Student: The target is Endospore appendages core domain-containing protein: MENYSANLSCCANSQKNIVQDKVCINWTASAAPAIIYADNIAQDIYASGYLKVDTGTGPVTLVFYSGGIGGTAVETITVATGSGASFTVRRFDTVTILGTASAETGEFCMTIRYTLI

The starting nanobody is: EVQLVESGGGVVQPGGSLRLSCAASGFTVSNNIMYWYRQAAGIERELIARIVNDDNKFYVDSVKGRFTISRDNSENTMYLQMNSLRAEDTGLYYCAKGRPNRLSPEDLYIWGQGTLVTVSS

A model of the two together, with the target as the first chain:
Amino acid sequence: MENYSANLSCCANSQKNIVQDKVCINWTASAAPAIIYADNIAQDIYASGYLKVDTGTGPVTLVFYSGGIGGTAVETITVATGSGASFTVRRFDTVTILGTASAETGEFCMTIRYTLI
Amino acid sequence: EVQLVESGGGVVQPGGSLRLSCAASGFTVSNNIMYWYRQAAGIERELIARIVNDDNKFYVDSVKGRFTISRDNSENTMYLQMNSLRAEDTGLYYCAKGRPNRLSPEDLYIWGQGTLVTVSS
Repeated sequence: MENYSANLSCCANSQKNIVQDKVCINWTASAAPAIIYADNIAQDIYASGYLKVDTGTGPVTLVFYSGGIGGTAVETITVATGSGASFTVRRFDTVTILGTASAETGEFCMTIRYTLI
Repeated sequence: EVQLVESGGGVVQPGGSLRLSCAASGFTVSNNIMYWYRQAAGIERELIARIVNDDNKFYVDSVKGRFTISRDNSENTMYLQMNSLRAEDTGLYYCAKGRPNRLSPEDLYIWGQGTLVTVSS
């Protein structure tokens, strides 16, 4: 039970303060914005994930906001039907999806990370 | 404080043109997704155009090819150029942006007061 065990505990302890949650949904878009994620956590979040657009005319635009849909658009990603895109985005609280009149469908998944105080 | 003020509406003959303006204050138009809606009498407001940026614009089929959404960032103003106007285009035209700090789909937008467009012979 030497320094080797202490080193392993140190590394494990450094990871205990980070929460990871996976959020996946199937979505339907329209020309008006639809909120597909809303953060009620008072912490800065960091996420990596993907969007896939399965059906419809497209394109579909994924928008990450800080301050709700009236706040700052911190990242905007446009994806054609039949395609996907991956992302890494920080400091957002709201994700919306914008489509066309064809009611596009697809998948949205992300792993969210934040630190507990 | 966020405000949106539409102008440029009026009475026009079928086939005519109008240019609507949406003057914005309290935020920067280039940092926001902006919308044009219209409302005919007895009907819910309908989205007709959306601008994410100069390379990402959306139009409903009924106005595509006739209407052009644009913005002038130096004037902090969004425009809707309406050509080949038809009687069915008559209504109140509103500009909109997302409401700050809202997470509820029931209350997504801040709206202007609207500007009336009447297309009649």

Tutor: The structures and binding changes described here are computational predictions, not observations.

Student: Were the binder to carry asparagine 101 to tyrosine, numbering sequentially along its chain, how would it fare?

Tutor: Likely far worse than the start, which remains the current lead. This CDR3 asparagine grazes target Gly67 and Gly68, while the mutant has no reliable placement. Perhaps a ring crowds that loop.

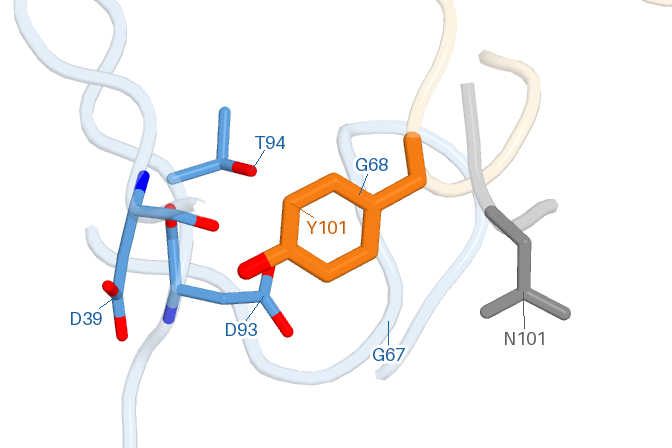
Asparagine 101 to tyrosine, overlaid on the earlier pose near target Gly67 and Gly68, with the old side chain gray, the new orange and the target blue. Here and below, any dashes link polar atoms that lie close in one sampled model; the text counts only contacts that most of the models share.

Student: Isoleucine 33 to valine: good idea or bad idea for binding?

Tutor: Good idea; predicted affinity rises, making this the current lead. In CDR1, isoleucine rests against target Val63, whereas valine lightly brushes Val63, Tyr65 and Leu98. The smaller side chain may fit this hydrophobic patch more comfortably.

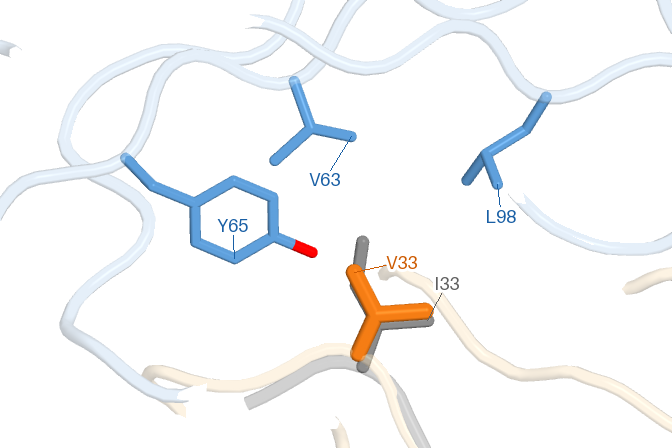
Isoleucine 33 to valine, beside target Val63, Tyr65 and Leu98.

Student: Consider arginine 50 to serine. Does it raise, lower or preserve binding?

Tutor: It lowers predicted binding sharply. This CDR2 arginine hydrogen-bonds to the backbone of target Ala31 and Gly99 and lies against Leu98. Serine is probably too short to bridge them, and the mutant finds no convincing pose.

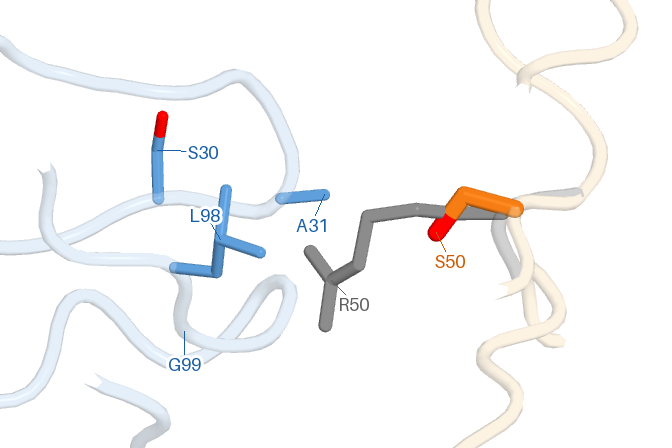
Arginine 50 to serine, overlaid on the earlier pose near target Ala31, Leu98 and Gly99.

Student: Does asparagine 31 to aspartate leave binding unchanged?

Tutor: No, modelled binding goes down. This CDR1 position keeps its backbone-to-backbone hydrogen bond with target Ala73 and adds contact with Thr72, so the contacts don't explain the loss.

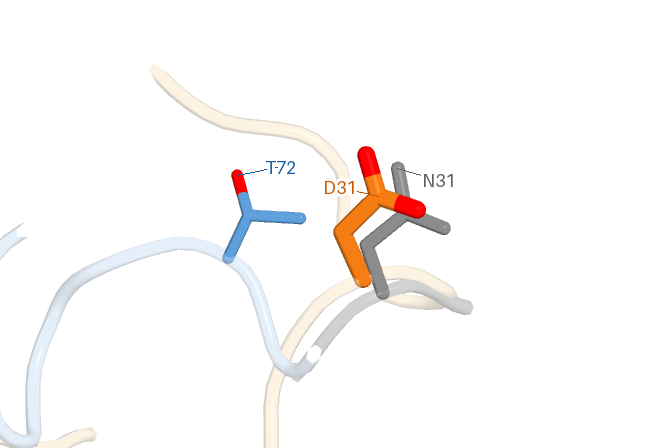
Asparagine 31 to aspartate, beside target Thr72.

Student: How would you tag the phenylalanine 58 to tryptophan mutant: better, worse or tie?

Tutor: Better, by prediction, so it becomes the current lead. Both rings sit against target Ala31 and Thr100 from CDR2. Elsewhere, binder Asn31 gains contact with target Thr72, and binder Leu47 with target Ala32. The broader ring may seat the nanobody more snugly.

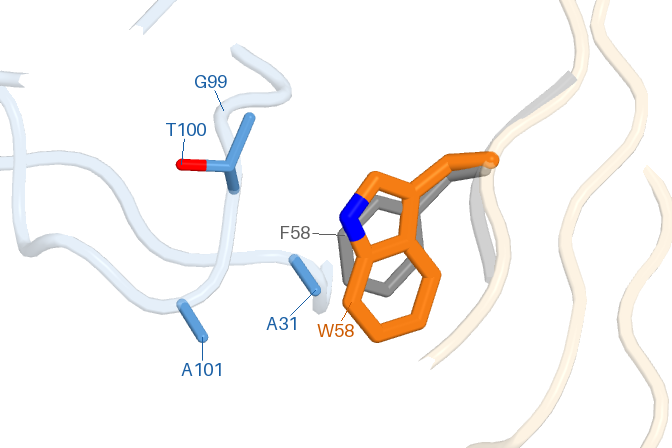
Phenylalanine 58 to tryptophan, beside target Ala31 and Thr100.

Student: How would asparagine 56 to aspartate fare against the current lead?

Tutor: Likely worse. Either residue hydrogen-bonds from CDR2 to target Thr61 and Thr78. With those bonds intact, the cost may come from partly burying a negative charge against neutral partners.

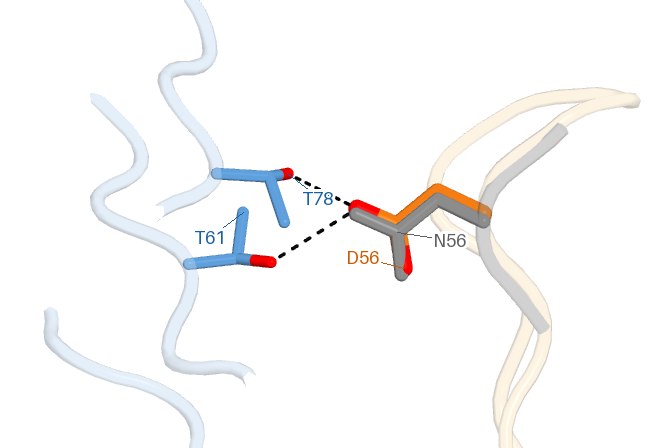
Asparagine 56 to aspartate, beside target Thr61 and Thr78.

Student: And asparagine 56 to tyrosine, good idea or bad?

Tutor: Bad idea; predicted binding drops. Hydrogen bonds to target Thr61 and Thr78 give way to packing against Thr76 and Thr78. Binder Val33 shifts from target Val63 to Tyr65, binder Val52 picks up target Val63, and binder Leu47 loses target Ala32. The new packing apparently cannot repay those losses.

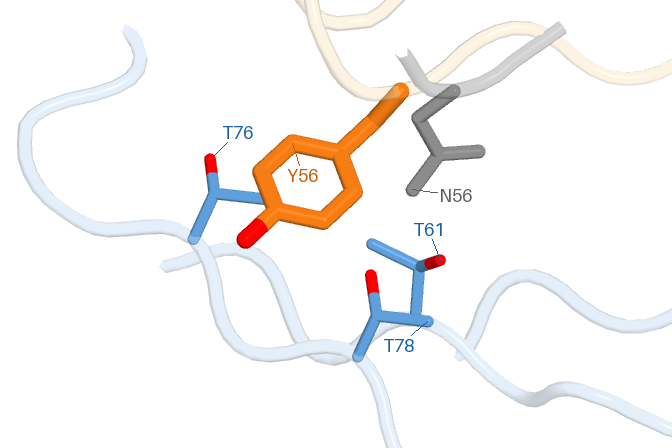
Asparagine 56 to tyrosine, beside target Thr61, Thr76 and Thr78.

Student: Consider valine 33 to leucine. Does binding rise, fall or hold?

Tutor: It is predicted to fall steeply, with no dependable pose. In the current lead, valine nestles against target Val63 and Leu98. Since isoleucine also trails valine, space here seems limited.

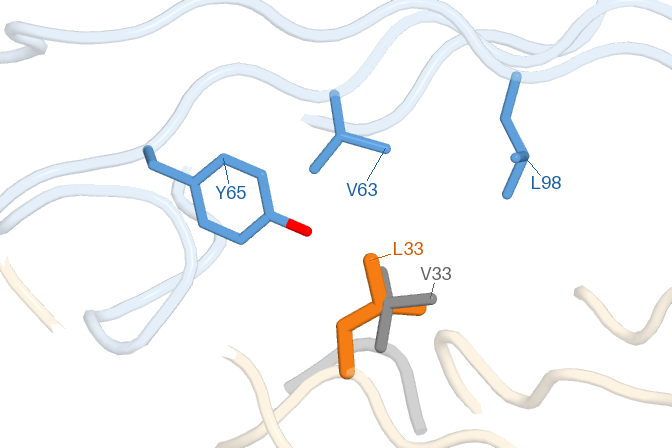
Valine 33 to leucine, beside target Val63, Tyr65 and Leu98.

Student: Does arginine 50 to asparagine leave binding unchanged?

Tutor: No, computed binding goes far down, and the placement is uncertain. Asparagine can donate hydrogen bonds, but like serine it lacks arginine's charge and probably its reach to the backbone of target Ala31 and Gly99.

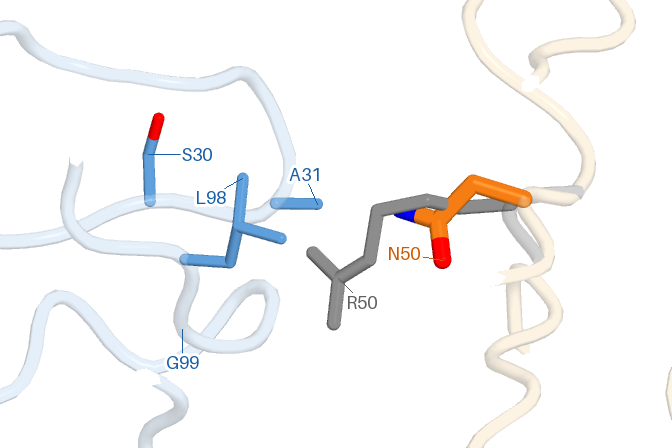
Arginine 50 to asparagine, overlaid on the earlier pose near target Ala31, Leu98 and Gly99.

Student: Better, worse or tie for leucine 108 to valine?

Tutor: Far worse in the prediction, with no settled pose. This CDR3 leucine only skims target Pro33, Ile35 and Ile69, yet its longer hydrophobic reach may matter more than such light contacts suggest.

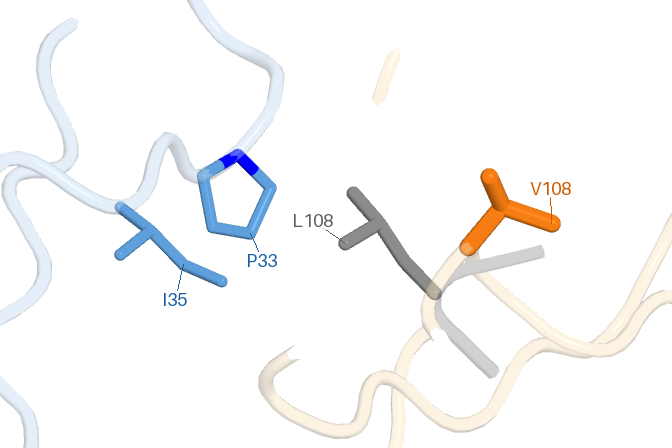
Leucine 108 to valine, beside target Pro33 and Ile35.

Student: Were the binder to carry tyrosine 109 to tryptophan, how would it fare?

Tutor: Likely worse than the current lead. In CDR3, tryptophan keeps tyrosine's contact with target Pro33 and adds Ile69. Touching more brings no benefit here, and the contacts leave the reason unclear.

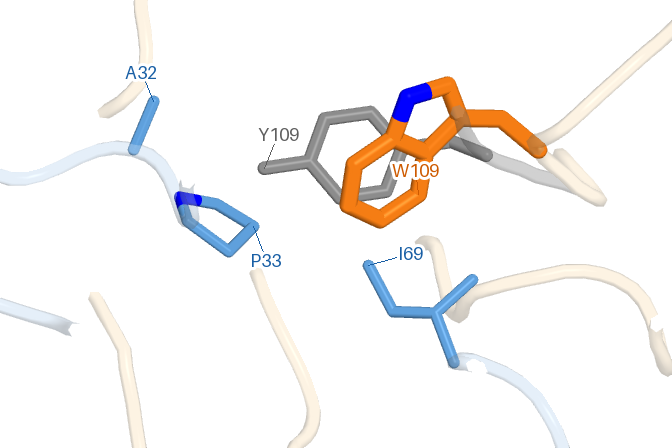
Tyrosine 109 to tryptophan, beside target Pro33 and Ile69.

Student: Arginine 102 to proline: good idea or bad?

Tutor: Good idea; expected affinity rises, and this becomes the current lead. The CDR3 arginine meets target Ile35 and Ala38 and hydrogen-bonds to the Asp39 backbone, while proline makes no lasting target contact. Lost contacts don't explain a gain, but proline may stiffen the loop in a useful shape.

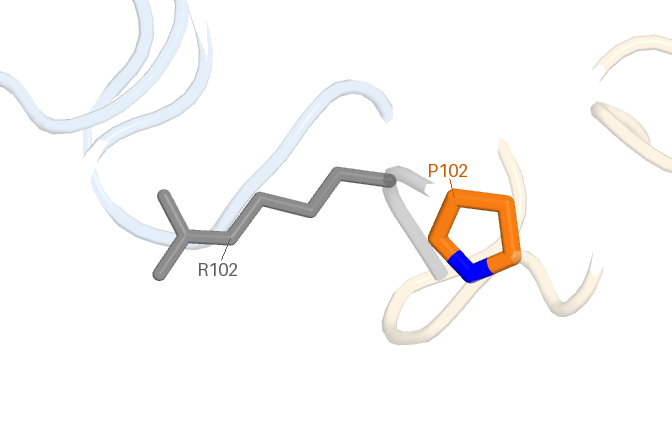
Arginine 102 to proline, with the old binder overlaid on the new pose and no target residue close enough to draw.

Student: Consider proline 100 to isoleucine. Does it raise, lower or preserve binding?

Tutor: It lowers predicted binding greatly, leaving no trustworthy pose. This CDR3 proline just brushes target Gly67, Gly68 and Gly70. Isoleucine might crowd those glycines or loosen the binder's loop.

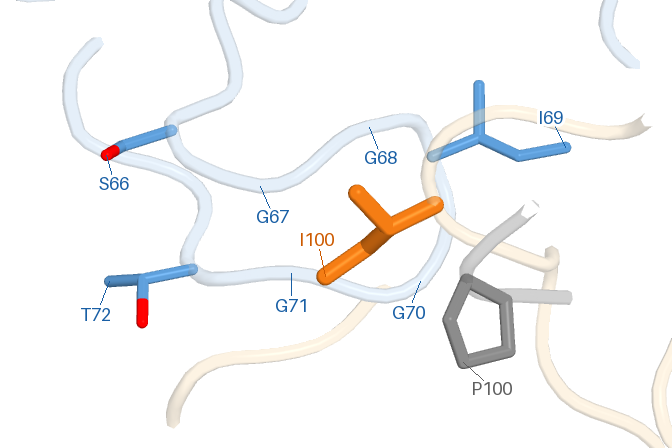
Proline 100 to isoleucine, overlaid on the earlier pose near target Gly67, Gly68 and Gly70.

Student: Does tyrosine 109 to glycine leave binding unchanged?

Tutor: No, modelled binding plunges, and the mutant cannot be placed reliably. The substitution removes the ring that lies against target Pro33. Given tryptophan's result too, tyrosine seems the best fit of the three.

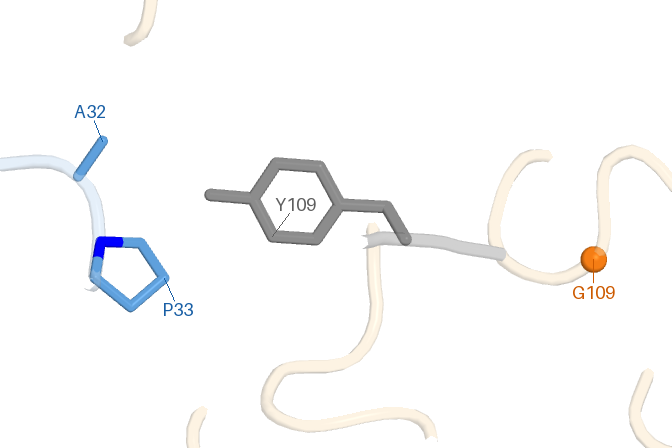
Tyrosine 109 to glycine, overlaid on the earlier pose near target Ala32 and Pro33.

Student: Tag glycine 98 to aspartate: better, worse or tie?

Tutor: Far worse, as predicted binding goes. This CDR3 glycine grazes target Ile69 and Gly70. Aspartate presses against Ile69 and hydrogen-bonds to target Tyr65, and binder Val33 gains contact with target Leu98. However, binder Asn31 loses its backbone bond to target Ala73, suggesting that making room for aspartate displaces CDR1.

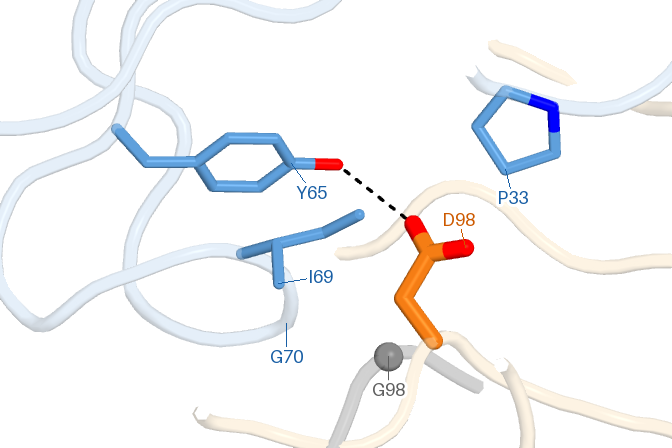
Glycine 98 to aspartate, beside target Tyr65, Ile69 and Gly70.

Student: How would valine 52 to alanine fare against the current lead?

Tutor: Likely far worse, with no clear docking position. This CDR2 valine rests on target Thr76, and trimming it to a methyl group may leave a gap.

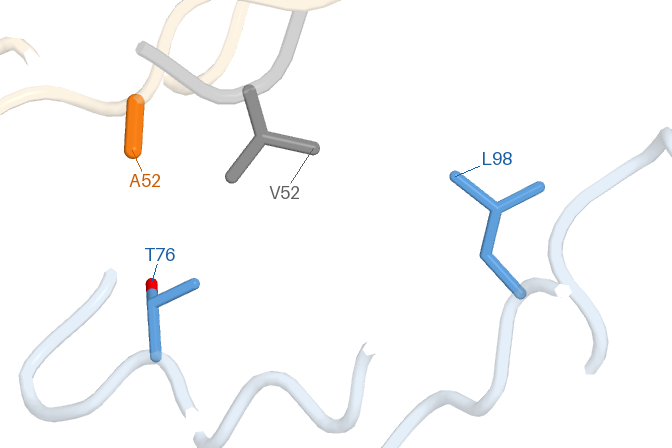
Valine 52 to alanine, beside target Thr76 and Leu98.

Student: Asparagine 32 to valine: good idea or bad?

Tutor: Good idea; predicted affinity rises, and the substitution is kept. Both residues lightly touch target Gly70 and Gly71 from CDR1, but binder Lys97 now packs against Gly70, so the benefit may be indirect.

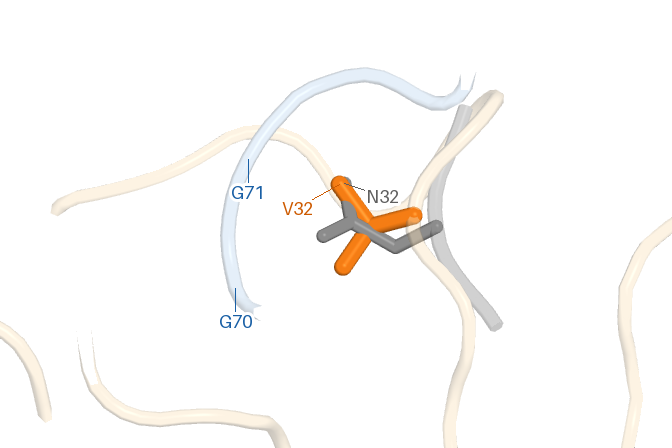
Asparagine 32 to valine, beside target Gly70 and Gly71.

Student: Which design comes out best overall?

Tutor: The one combining Val32, Val33, Trp58 and Pro102, predicted to bind far better than the start, with a confidently modelled interface: EVQLVESGGGVVQPGGSLRLSCAASGFTVSNVVMYWYRQAAGIERELIARIVNDDNKWYVDSVKGRFTISRDNSENTMYLQMNSLRAEDTGLYYCAKGRPNPLSPEDLYIWGQGTLVTVSS

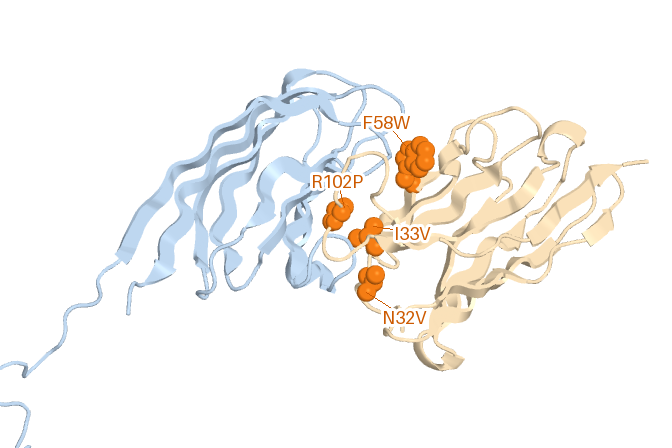
The final complex, with the target pale blue, the binder pale orange and side chains that differ from the start as orange spheres.

Student: What does this target want from a binder?

Tutor: The predictions favor a long hydrogen-bond donor, Arg50, reaching the backbone of target Ala31 and Gly99, and a neutral amide, Asn56, for target Thr61 and Thr78. The binder's Asn31 backbone and Lys97 add bonds to the target backbone at Ala73 and Gly70, respectively.

Around those, they favor closely sized packing groups: Trp58 on target Ala31 and Thr100, Leu47 on target Ala31 and Ala32, Tyr35 and Tyr109 on target Pro33, Val52 on target Thr76, Leu108 on target Ile69, and compact Val33 by target Tyr65. Binder Val32, Gly98, Pro100 and Pro102 are preferred despite little or no contact, possibly for loop shape.

In the binder, they argue against shortening residues 50, 52, 108 or 109, adding bulk at 33, 56, 100, 101 or 109, and placing aspartate at 31, 56 or 98, even where a substitution adds contacts.